# Substitutions in a minibinder against tRNA pseudouridine synthase C

The starting design is a 94-residue helical minibinder that sits against the N-terminal region of tRNA pseudouridine synthase C from Thiotrichales. All structures and binding effects described here are computed, and none has been measured.

Target sequence: MQTICQLENFKIIYQDDYLVAIHKPAGLLVHPSPIDKHETQFATQILESLLNQPVFPIHRLDKATSGILLFALNSQTANQVSQQMQNQLIQKHYLAIVRGWIPEIGETHLPLKQHFDKMVKQSQIDKPDQNASTYWKRLDTSTLEIPLNKFSSQRYSLIKLSPTTGRKHQLRRHLNALSYPIIGDVSHGDRNHNHLFHEQLGQHRLYLAATELHLTHPSLKTPLSITAPLEPSFVKACHFLNFSQP

Starting binder: MSEDYTLEELEAMLIELKAEMIRAAVRGKGKLSPEEFREKKKEFNEIYEAAGKKLGITTPEEKKARKKEMGKVFAQIYMDVIEEAIEELKRRRR

The predicted pose of the binder on its target:
């Protein structure tokens, strides 16, 4: 029920002869993989059914992350944009709700371990940590007067996240390492705070959304900026916490 | 085969075929095999071209304009398919 209802948020938000961008709903995989063989719904297949042509993923979002996902309409364009991304020429911005009052501005460059599926041999796990960089700006703070654990009130922040690298779960792992885990994160988050939001809002999601993407158009050679609004479920949490922004 | 259909009939066939393809992608249940999807895509393209001929669409500019308009139609079909699936889920929960 929740999965199909979330597909209401799937939308093409930019399209020309070379590129298409969608808003990817939270909970939708980008493309099939052996690890996710029980999953039957994928952003690539939905988009191909709408466009009646192949699409070429340029990057991915985690299954749980909502927001902007960019595709090329041919392999040459995909390669051109992928080169921009590899050279850190694409600006990416996310919004997140985190536990705690994170400092107003900051950055982390903590290297992140390479993650392999469970079928990978132990000797392949010895690879060095990958460089990763994430910047943030706190947009708002909140105090929620509900007891949890040994505290009578809870603190949250709305933040803008700007990664310059694209490692697996990078934003989620970085925020957890800083002790400000993203709300709704079942892998890298705080179970008790996730449960509090579930009880109070009647919904469960990762509160992380890709809201802005800025690149150079590969054919036109002009700036291209793509933005996406937050999903209603994200906005509901913002209202619950009395955030005055996104 | 396409000569036997009016423009209105061809357009109705396009809508239903696109809805079928979208349902397969969205619901997953009873999804089309890769071969079946390719066959539906081919059938769609044949009907699409036949309707274009009846509309007198010949220039690149006209083809581009048509593609843009059909994109709006396909987006509406997507929303219709989603609404249908949501109503089906509500019915099964009652």
């Amino acid at each position: 029920m929740q999965t199909i209802c979330q597909l209401e948020n799937f939308k093409i938000i930019y399209q020309d002869d070379y590129l298409v961008a969608i808003h990817k709903p939270a909970g939708l995989l980008v493309h099939p993989s052996p690890i996710d063989k029980h999953e039957t719904q994928f952003a690539t297949q939905i988009l191909e059914s709408l466009l009646n042509q192949p699409v070429f993923p340029i990057h991915r979002l985690d299954k749980a992350t909502s927001g902007i996902l960019l595709f090329a309409l041919n392999s040459q364009t995909a390669n051109q944009v992928s080169q921009q991304m590899q050279n850190q020429l694409i600006q990416k911005h996310y919004l997140a709700i985190v536990r705690g009052w994170i400092p107003e501005i900051g950055e982390t460059h903590l290297p992140l371990k390479q993650h392999f599926d469970k079928m990978v041999k132990q000797s392949q796990i010895d690879k060095p940590d990958q460089n990763a960089s994430t910047y943030w700006k706190r947009l708002d703070t909140s105090t929620l007067e509900i007891p949890l654990n040994k505290f009578s009130s809870q603190r949250y922040s709305l933040i803008k996240l700007s990664p310059t690298t694209g490692r697996k779960h990078q934003l989620r792992r970085h925020l957890n390492a800083l002790s400000y885990p993203i709300i709704g994160d079942v892998s890298h988050g705080d179970r008790n705070h996730n449960h509090l939001f579930h009880e109070q809002l009647g919904q469960h999601r990762l509160y992380l959304a890709a809201t802005e993407l800025h690149l150079t158009h590969p054919s036109l050679k002009t700036p291209l900026s793509i933005t996406a609004p937050l999903e209603p479920s994200f906005v509901k949490a913002c209202h619950f916490l009395n955030f005055s922004q996104p | 085969m396409s000569e036997d259909y009016t423009l209105e009939e061809l357009e109705a066939m396009l809508i239903e075929l696109k809805a079928e393809m979208i349902r397969a992608a969205v619901r997953g249940k009873g999804k089309l095999s890769p071969e079946e999807f390719r066959e539906k895509k081919k059938e769609f393209n044949e009907i699409y071209e036949a309707a274009g001929k009846k509309l007198g669409i010949t220039t690149p500019e006209e083809k581009k304009a048509r593609k843009k308009e059909m994109g709006k139609v396909f987006a509406q079909i997507y929303m219709d398919v989603i609404e249908e699936a949501i109503e089906e889920l509500k019915r099964r929960r009652r």

Binder helix 1 lies along the target helix bearing I46, S49 and L50, while helix 2 meets target S49 and the following loop at N52. Helix 3 covers target I4, C5, L7, E8 and F10, and its K64 forms a salt bridge with target D17. Each mutant is built on and compared with the reference, the best design so far, beginning with this one.

## 1. K18V and K31N

Together, K18V and K31N are predicted to impair binding severely. Binder K18, in helix 1, hydrogen-bonds to the backbone of target S49, which a valine side chain cannot do. Binder K31 is a loop residue without a lasting contact. The mutant cannot be placed reliably, so blaming the missing donor is only an inference.

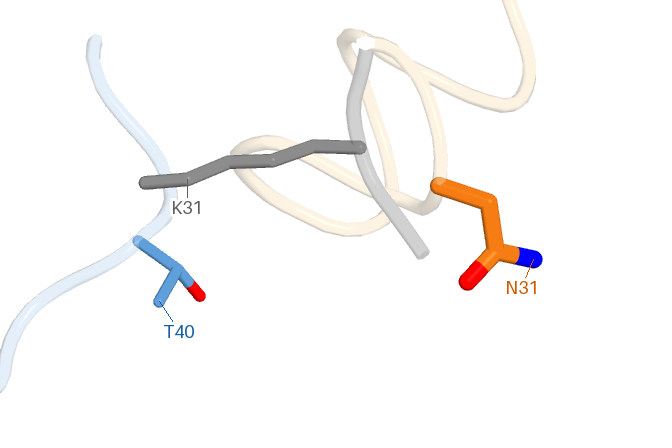
K31N overlaid on the earlier pose near target T40, with the old side chain gray, the new one orange and target residues blue. Throughout, dashed lines are the polar contacts of just the one model drawn; the discussion ignores those that don't recur across predictions.

## 2. M21A and K41R

A large loss is predicted for M21A with K41R. In the reference, binder M21 (helix 1) grazes target S49 and N52, and binder K41 (helix 2) rests against target N52. Alanine removes nonpolar bulk and arginine keeps the charge, but no dependable pose emerges to separate their effects.

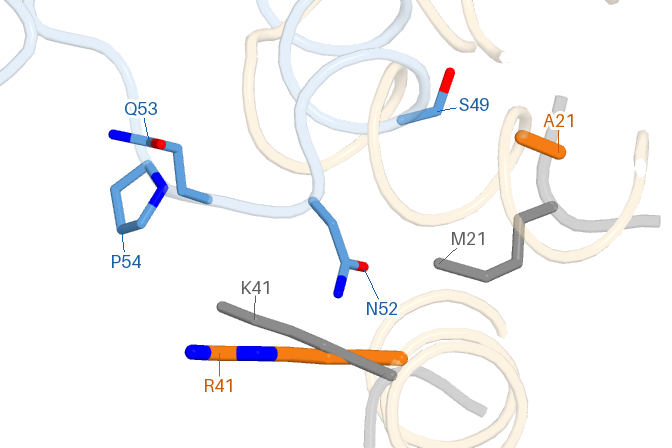
K41R and M21A overlaid on the earlier pose, with target S49, N52, Q53 and P54.

## 3. M21Q and A25V

The M21Q and A25V mutant is expected to reduce affinity sharply. Glutamine makes binder position 21 polar, while valine adds a branch in helix 1 where binder A25 meets target I46. Crowding there is plausible, though the mutant's placement is too uncertain to show it.

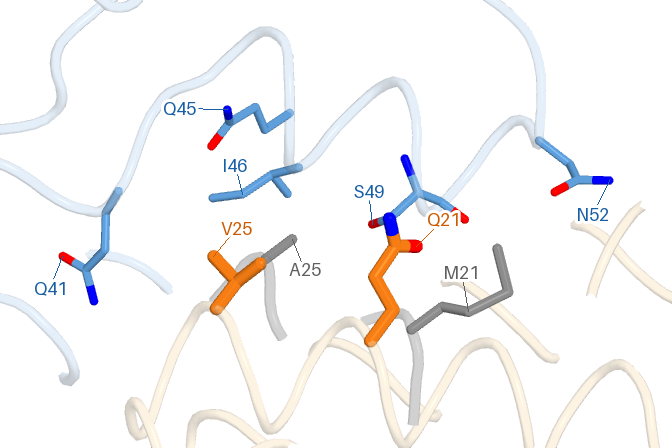
A25V and M21Q overlaid on the earlier pose, with target Q45, I46, S49 and N52.

## 4. M21F and I86V

Combining M21F with I86V is expected to hurt. A rigid ring replaces the binder's flexible methionine beside target S49, and valine shortens the helix 3 side chain that lies against target C5 and E8. Either could spoil the fit, and the modelled pose is unreliable.

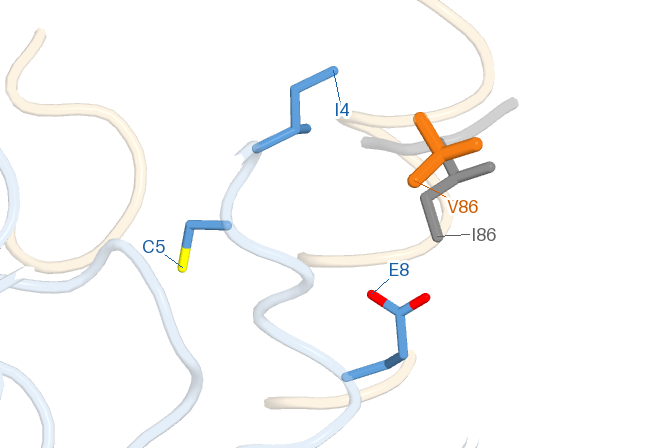
I86V with target I4, C5 and E8.

## 5. I22L and K41R

I22L with K41R is predicted to improve binding. In helix 1, binder I22 touches target L50, whereas leucine covers S49 as well. Binder R41 extends beyond target N52 to Q53 and P54, and binder M79 gains contact with target E8.

Leucine's more distant branch and arginine's broad, flat tip may both fit this surface better. Both are carried into the new reference. Since K41R also appears in mutant 2, M21A becomes the likelier culprit there.

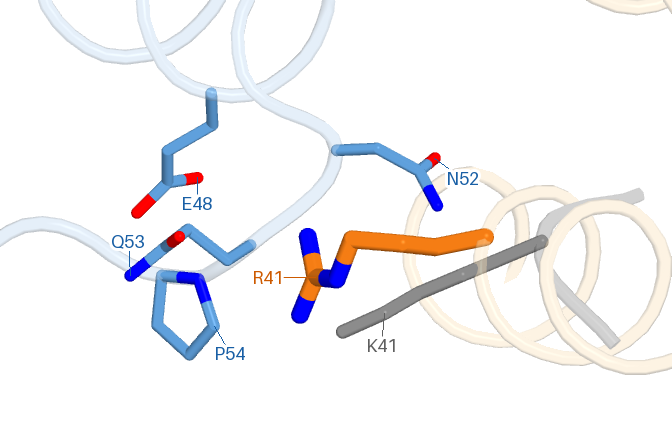
K41R with target E48, N52, Q53 and P54.

## 6. K18Q, A25P and K67T

The trio K18Q, A25P and K67T is predicted to be highly damaging. In the reference, binder K18 hydrogen-bonds to target N52 and the S49 backbone, binder A25 sits against target Q45 and I46, and binder K67 (helix 3) skims target Q53. No credible pose remains. Proline may distort helix 1, although the shorter, uncharged glutamine could also contribute.

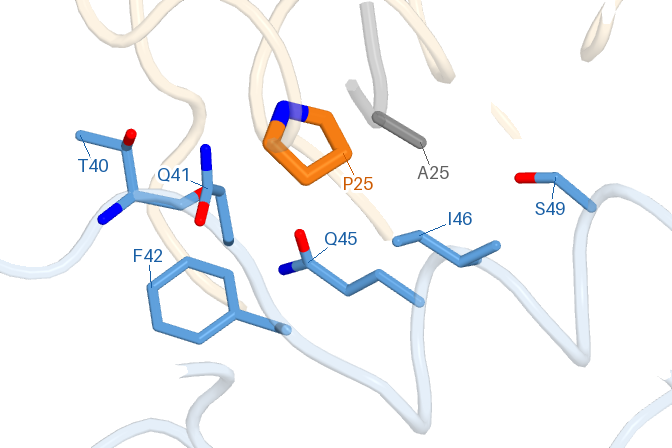
A25P with target Q41, Q45, I46 and S49.

## 7. M21F and V26P

Pairing M21F with V26P gives a large predicted loss. The backbone of binder V26, in helix 1, hydrogen-bonds to target Q41, and proline could bend it out of position. The ring at binder position 21 is also suspect after mutant 4. Without a trustworthy pose, the cause stays open.

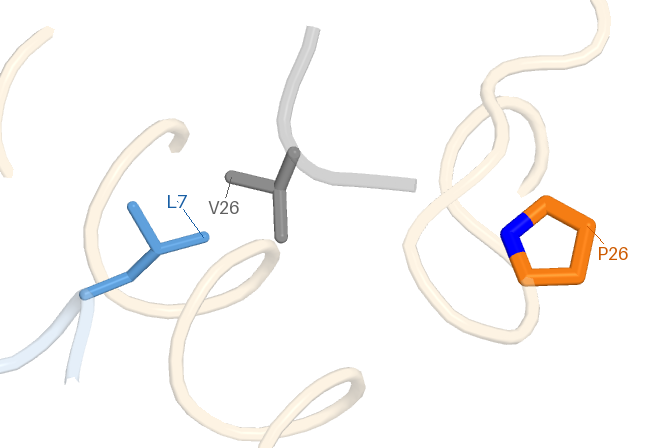
V26P overlaid on the earlier pose beside target L7.

## 8. K64R and A75Q

K64R and A75Q, both in helix 3, are expected to enhance affinity. Binder K64 only brushes target D17 in the current reference, but arginine forms a salt bridge with it. At binder position 75, a light touch on target L50 spreads to F10 and I12. Binder I86 and L89 also gain packing against target E8 and M1, respectively.

Arginine's reach and paired donors suit a carboxylate, although its contribution is not isolated. This mutant becomes the reference.

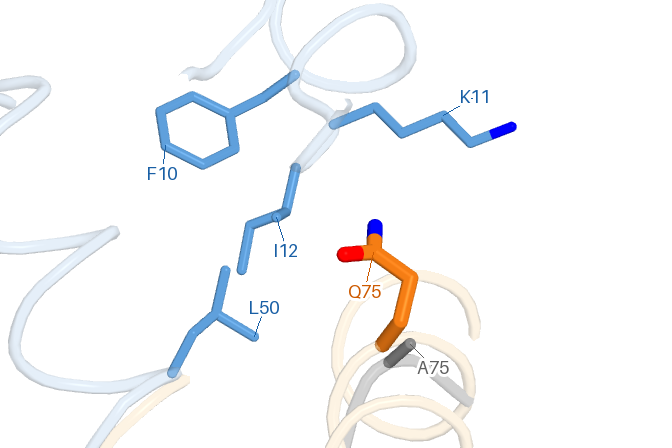
A75Q with target F10, I12 and L50.

## 9. V26F and F37Y

V26F plus F37Y is expected to hurt badly. Binder F26 keeps the backbone bond to target Q41 and reaches target L7, as does binder Y78. In helix 2, binder F37 rests on target Q45, while tyrosine instead lies against target S49 and hydrogen-bonds to both residues.

However, binder K67 loses its hydrogen bond to target Q53, and binder I86 leaves target C5 and E8. The added bulk may shift helix 3, at a cost the new contacts do not repay.

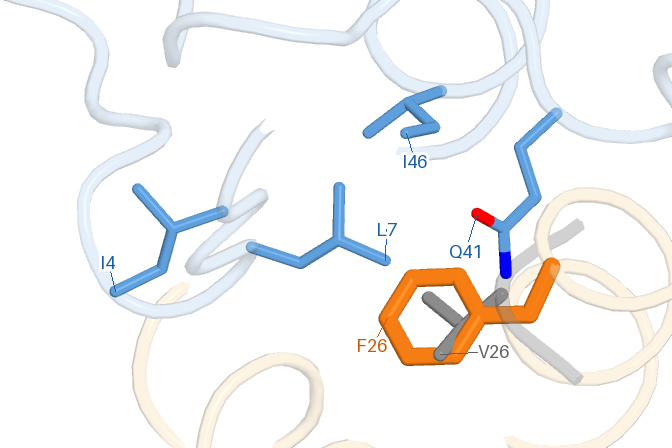
V26F with target I4, L7, Q41 and I46.

## 10. F37N and N45S

F37N and N45S are predicted to be tolerated, with essentially no change. Binder N37 gives up the ring's contact with target Q45, while binder S45, also in helix 2, preserves the hydrogen bond to target N52. Binder R41 loses a salt bridge with target E48. The ring seems dispensable and a small polar residue sufficient at 45, but neither substitution is kept.

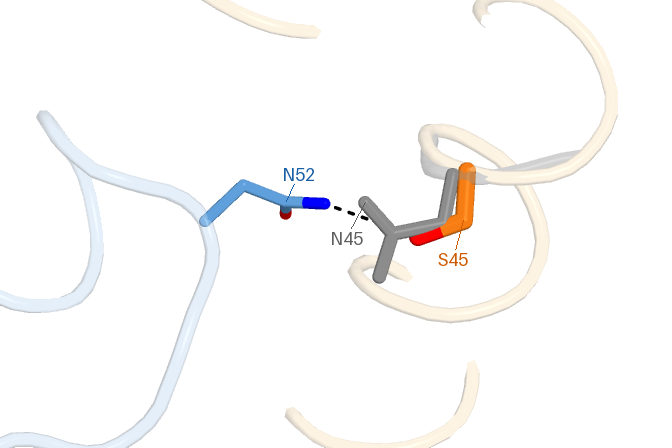
N45S with target N52.

## 11. K18R and F37L

Affinity is expected to fall with K18R and F37L. Binder R18 retains the bond to the target S49 backbone and adds hydrogen bonding and packing with target N52. Binder L37 no longer holds target Q45. Losing that contact is tolerated in mutant 10, which casts some suspicion on arginine, but the contacts do not explain the result.

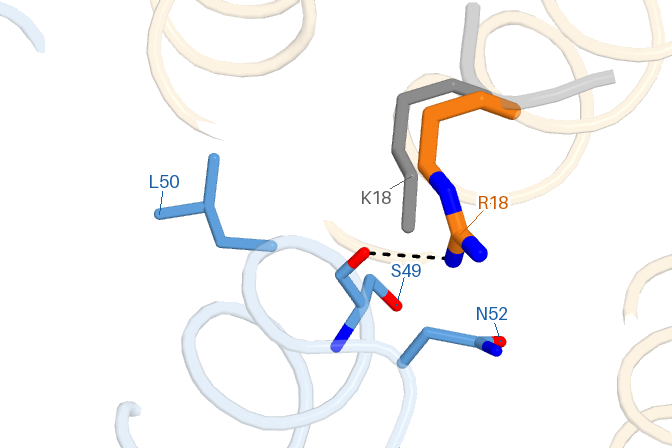
K18R with target S49, L50 and N52.

## 12. V26I and I82R

The prediction for V26I with I82R is a steep loss, and no convincing pose is found. Isoleucine adds one carbon at the binder position bonded to target Q41. In helix 3, binder I82 lies against target L7 and E8. Arginine might pair with the glutamate, but placing its charge against the leucine is probably costly.

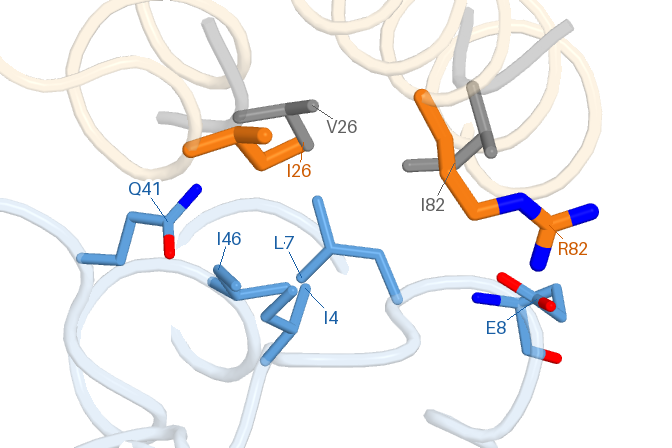
V26I and I82R with target I4, L7, E8, Q41 and I46.

## 13. G28N and Y78W

G28N with Y78W is predicted to impair binding greatly. Binder G28, in a loop, grazes target T40, whereas asparagine makes no persistent contact. Binder Y78, in helix 3, hydrogen-bonds to the target L7 backbone and nestles against target F10, I46 and L50.

Tryptophan touches target L7, F10 and I46 but loses the bond and L50, and binder A25 parts from target I46. The larger ring may wedge the surfaces apart, though replacing a flexible loop glycine could matter too.

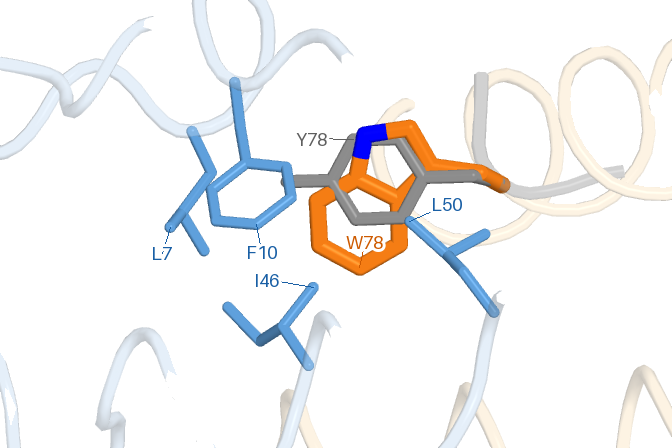
Y78W with target L7, F10, I46 and L50.

## 14. K18F and N45T

K18F and N45T together are predicted to be very damaging. Phenylalanine cannot replace binder K18's hydrogen bond to the target S49 backbone. Threonine could still bond to target N52, as serine does, though its branch suits a helix less well. With the pose unresolved, the lost donor is a plausible but unproven cause.

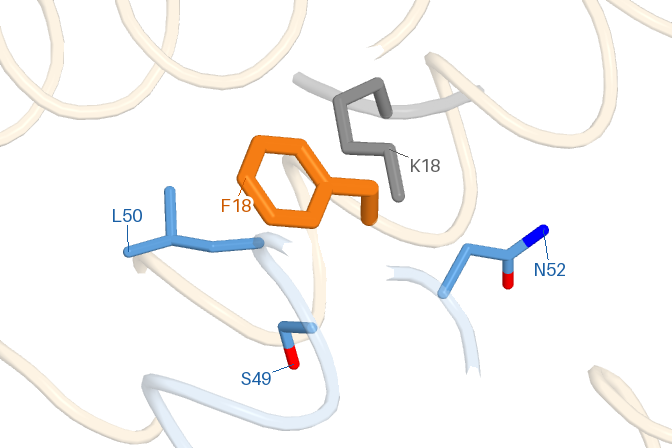
K18F with target S49, L50 and N52.

## 15. Y78L, M79Q and E83A

Y78L, M79Q and E83A, all in helix 3, are predicted to be advantageous. Binder L78 keeps the packing against target F10, I46 and L50 without tyrosine's bond to target L7. Binder Q79 lightly touches target F10 in addition to E8, and position 83 makes no stable contact before or after. Binder K67 loses its bond to target Q53, and binder L89 leaves target M1.

The contacts alone do not explain the gain. Leucine may fit the nonpolar patch more comfortably, and alanine favors a helix. Tryptophan's missing hydrogen bond now looks an unlikely explanation for mutant 13. All three substitutions join the reference.

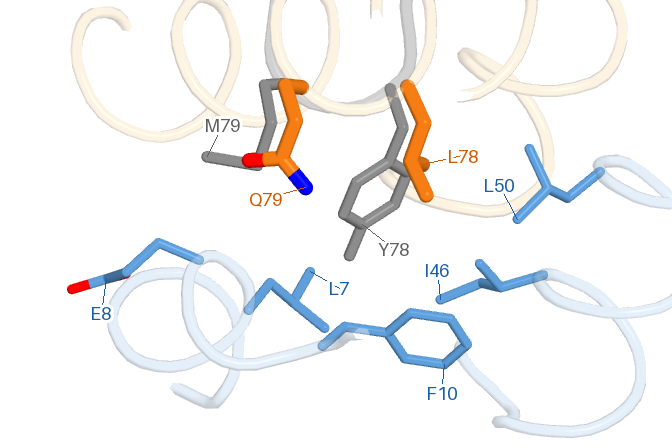
Y78L and M79Q with target L7, E8, F10, I46 and L50.

## 16. M21A, F74W and Q75F

A major predicted loss follows M21A, F74W and Q75F. Alanine trims the binder methionine that now lies against target S49. In helix 3, binder F74 and Q75 skirt target L50, with Q75 also near target I12. Larger side chains may crowd this edge, but there is no reliable pose to confirm it.

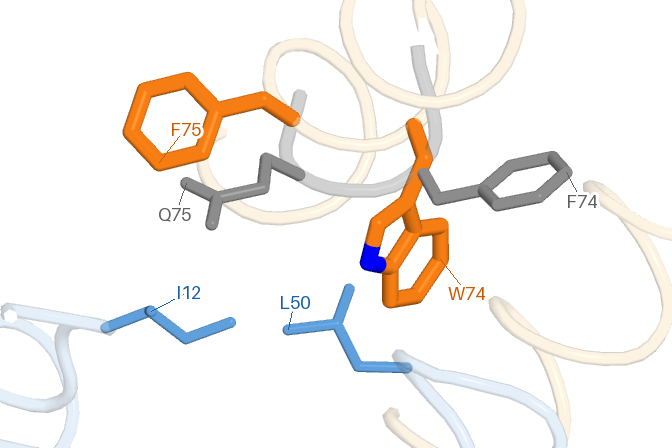
Q75F and F74W overlaid on the earlier pose, with target I12 and L50.

## 17. L22F, R41F and N45Q

L22F, R41F and N45Q are expected to reduce affinity drastically, and the mutant has no well-defined pose. Binder L22 fits against target S49 and L50, where a ring may be too large. Phenylalanine at binder position 41 cannot keep arginine's salt bridge with target E48, and glutamine lengthens the binder side chain bonded to target N52. Their effects cannot be separated.

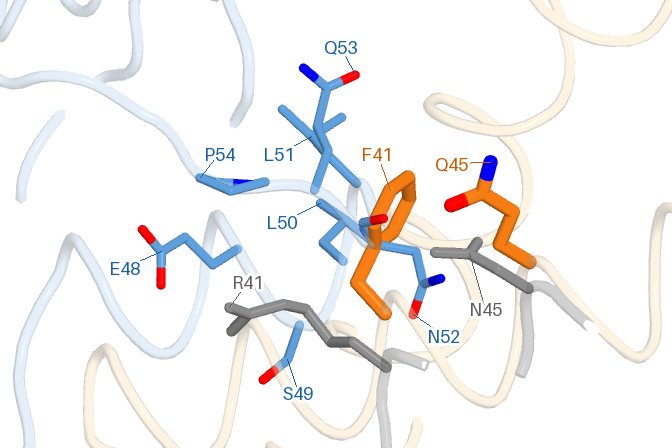
R41F and N45Q overlaid on the earlier pose, with target E48, S49, N52 and Q53.

## What the target wants from a binder

The best design is mutant 15, carrying I22L, K41R, K64R, A75Q, Y78L, M79Q and E83A. It is predicted to bind far better than the start, with a confidently modelled interface.

Final binder: MSEDYTLEELEAMLIELKAEMLRAAVRGKGKLSPEEFREKRKEFNEIYEAAGKKLGITTPEEKRARKKEMGKVFQQILQDVIAEAIEELKRRRR

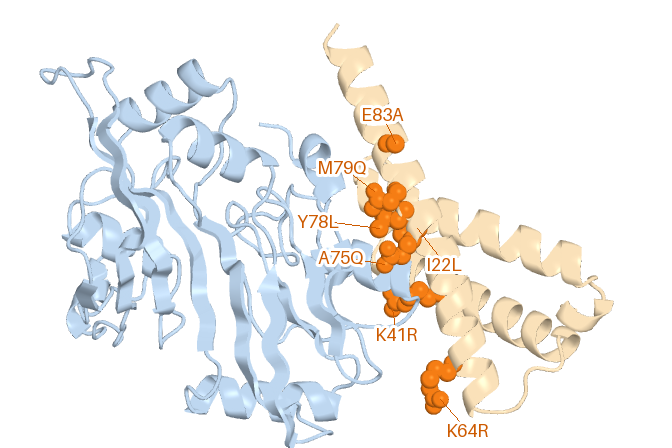
The final complex, with the target pale blue, the binder pale orange and side chains that differ from the start as orange spheres.

The predictions favor moderately sized nonpolar side chains over target L7, F10, I46 and L50, supplied by binder L22, L78 and I82. Small alanines at binder positions 25 and 85 sit against target I46 and I4, and binder M21 covers target S49. Every mutant replacing that methionine fares worse, though always with other substitutions present.

Around this core, they favor binder K18 bonding to the target S49 backbone and N52, binder R41 pairing with target E48, and asparagine or serine at binder position 45 for target N52. Binder V26 holds target Q41 through its backbone. R64 is retained, although its salt bridge is not among the final model's main contacts.

The predictions argue against prolines in helix 1, a charge at binder position 82, nonpolar residues at 18, and added aromatic bulk at 21, 22, 26, 74, 75 or 78. These cautions all come from combined substitutions. Overall fit appears to matter more than simply adding contacts.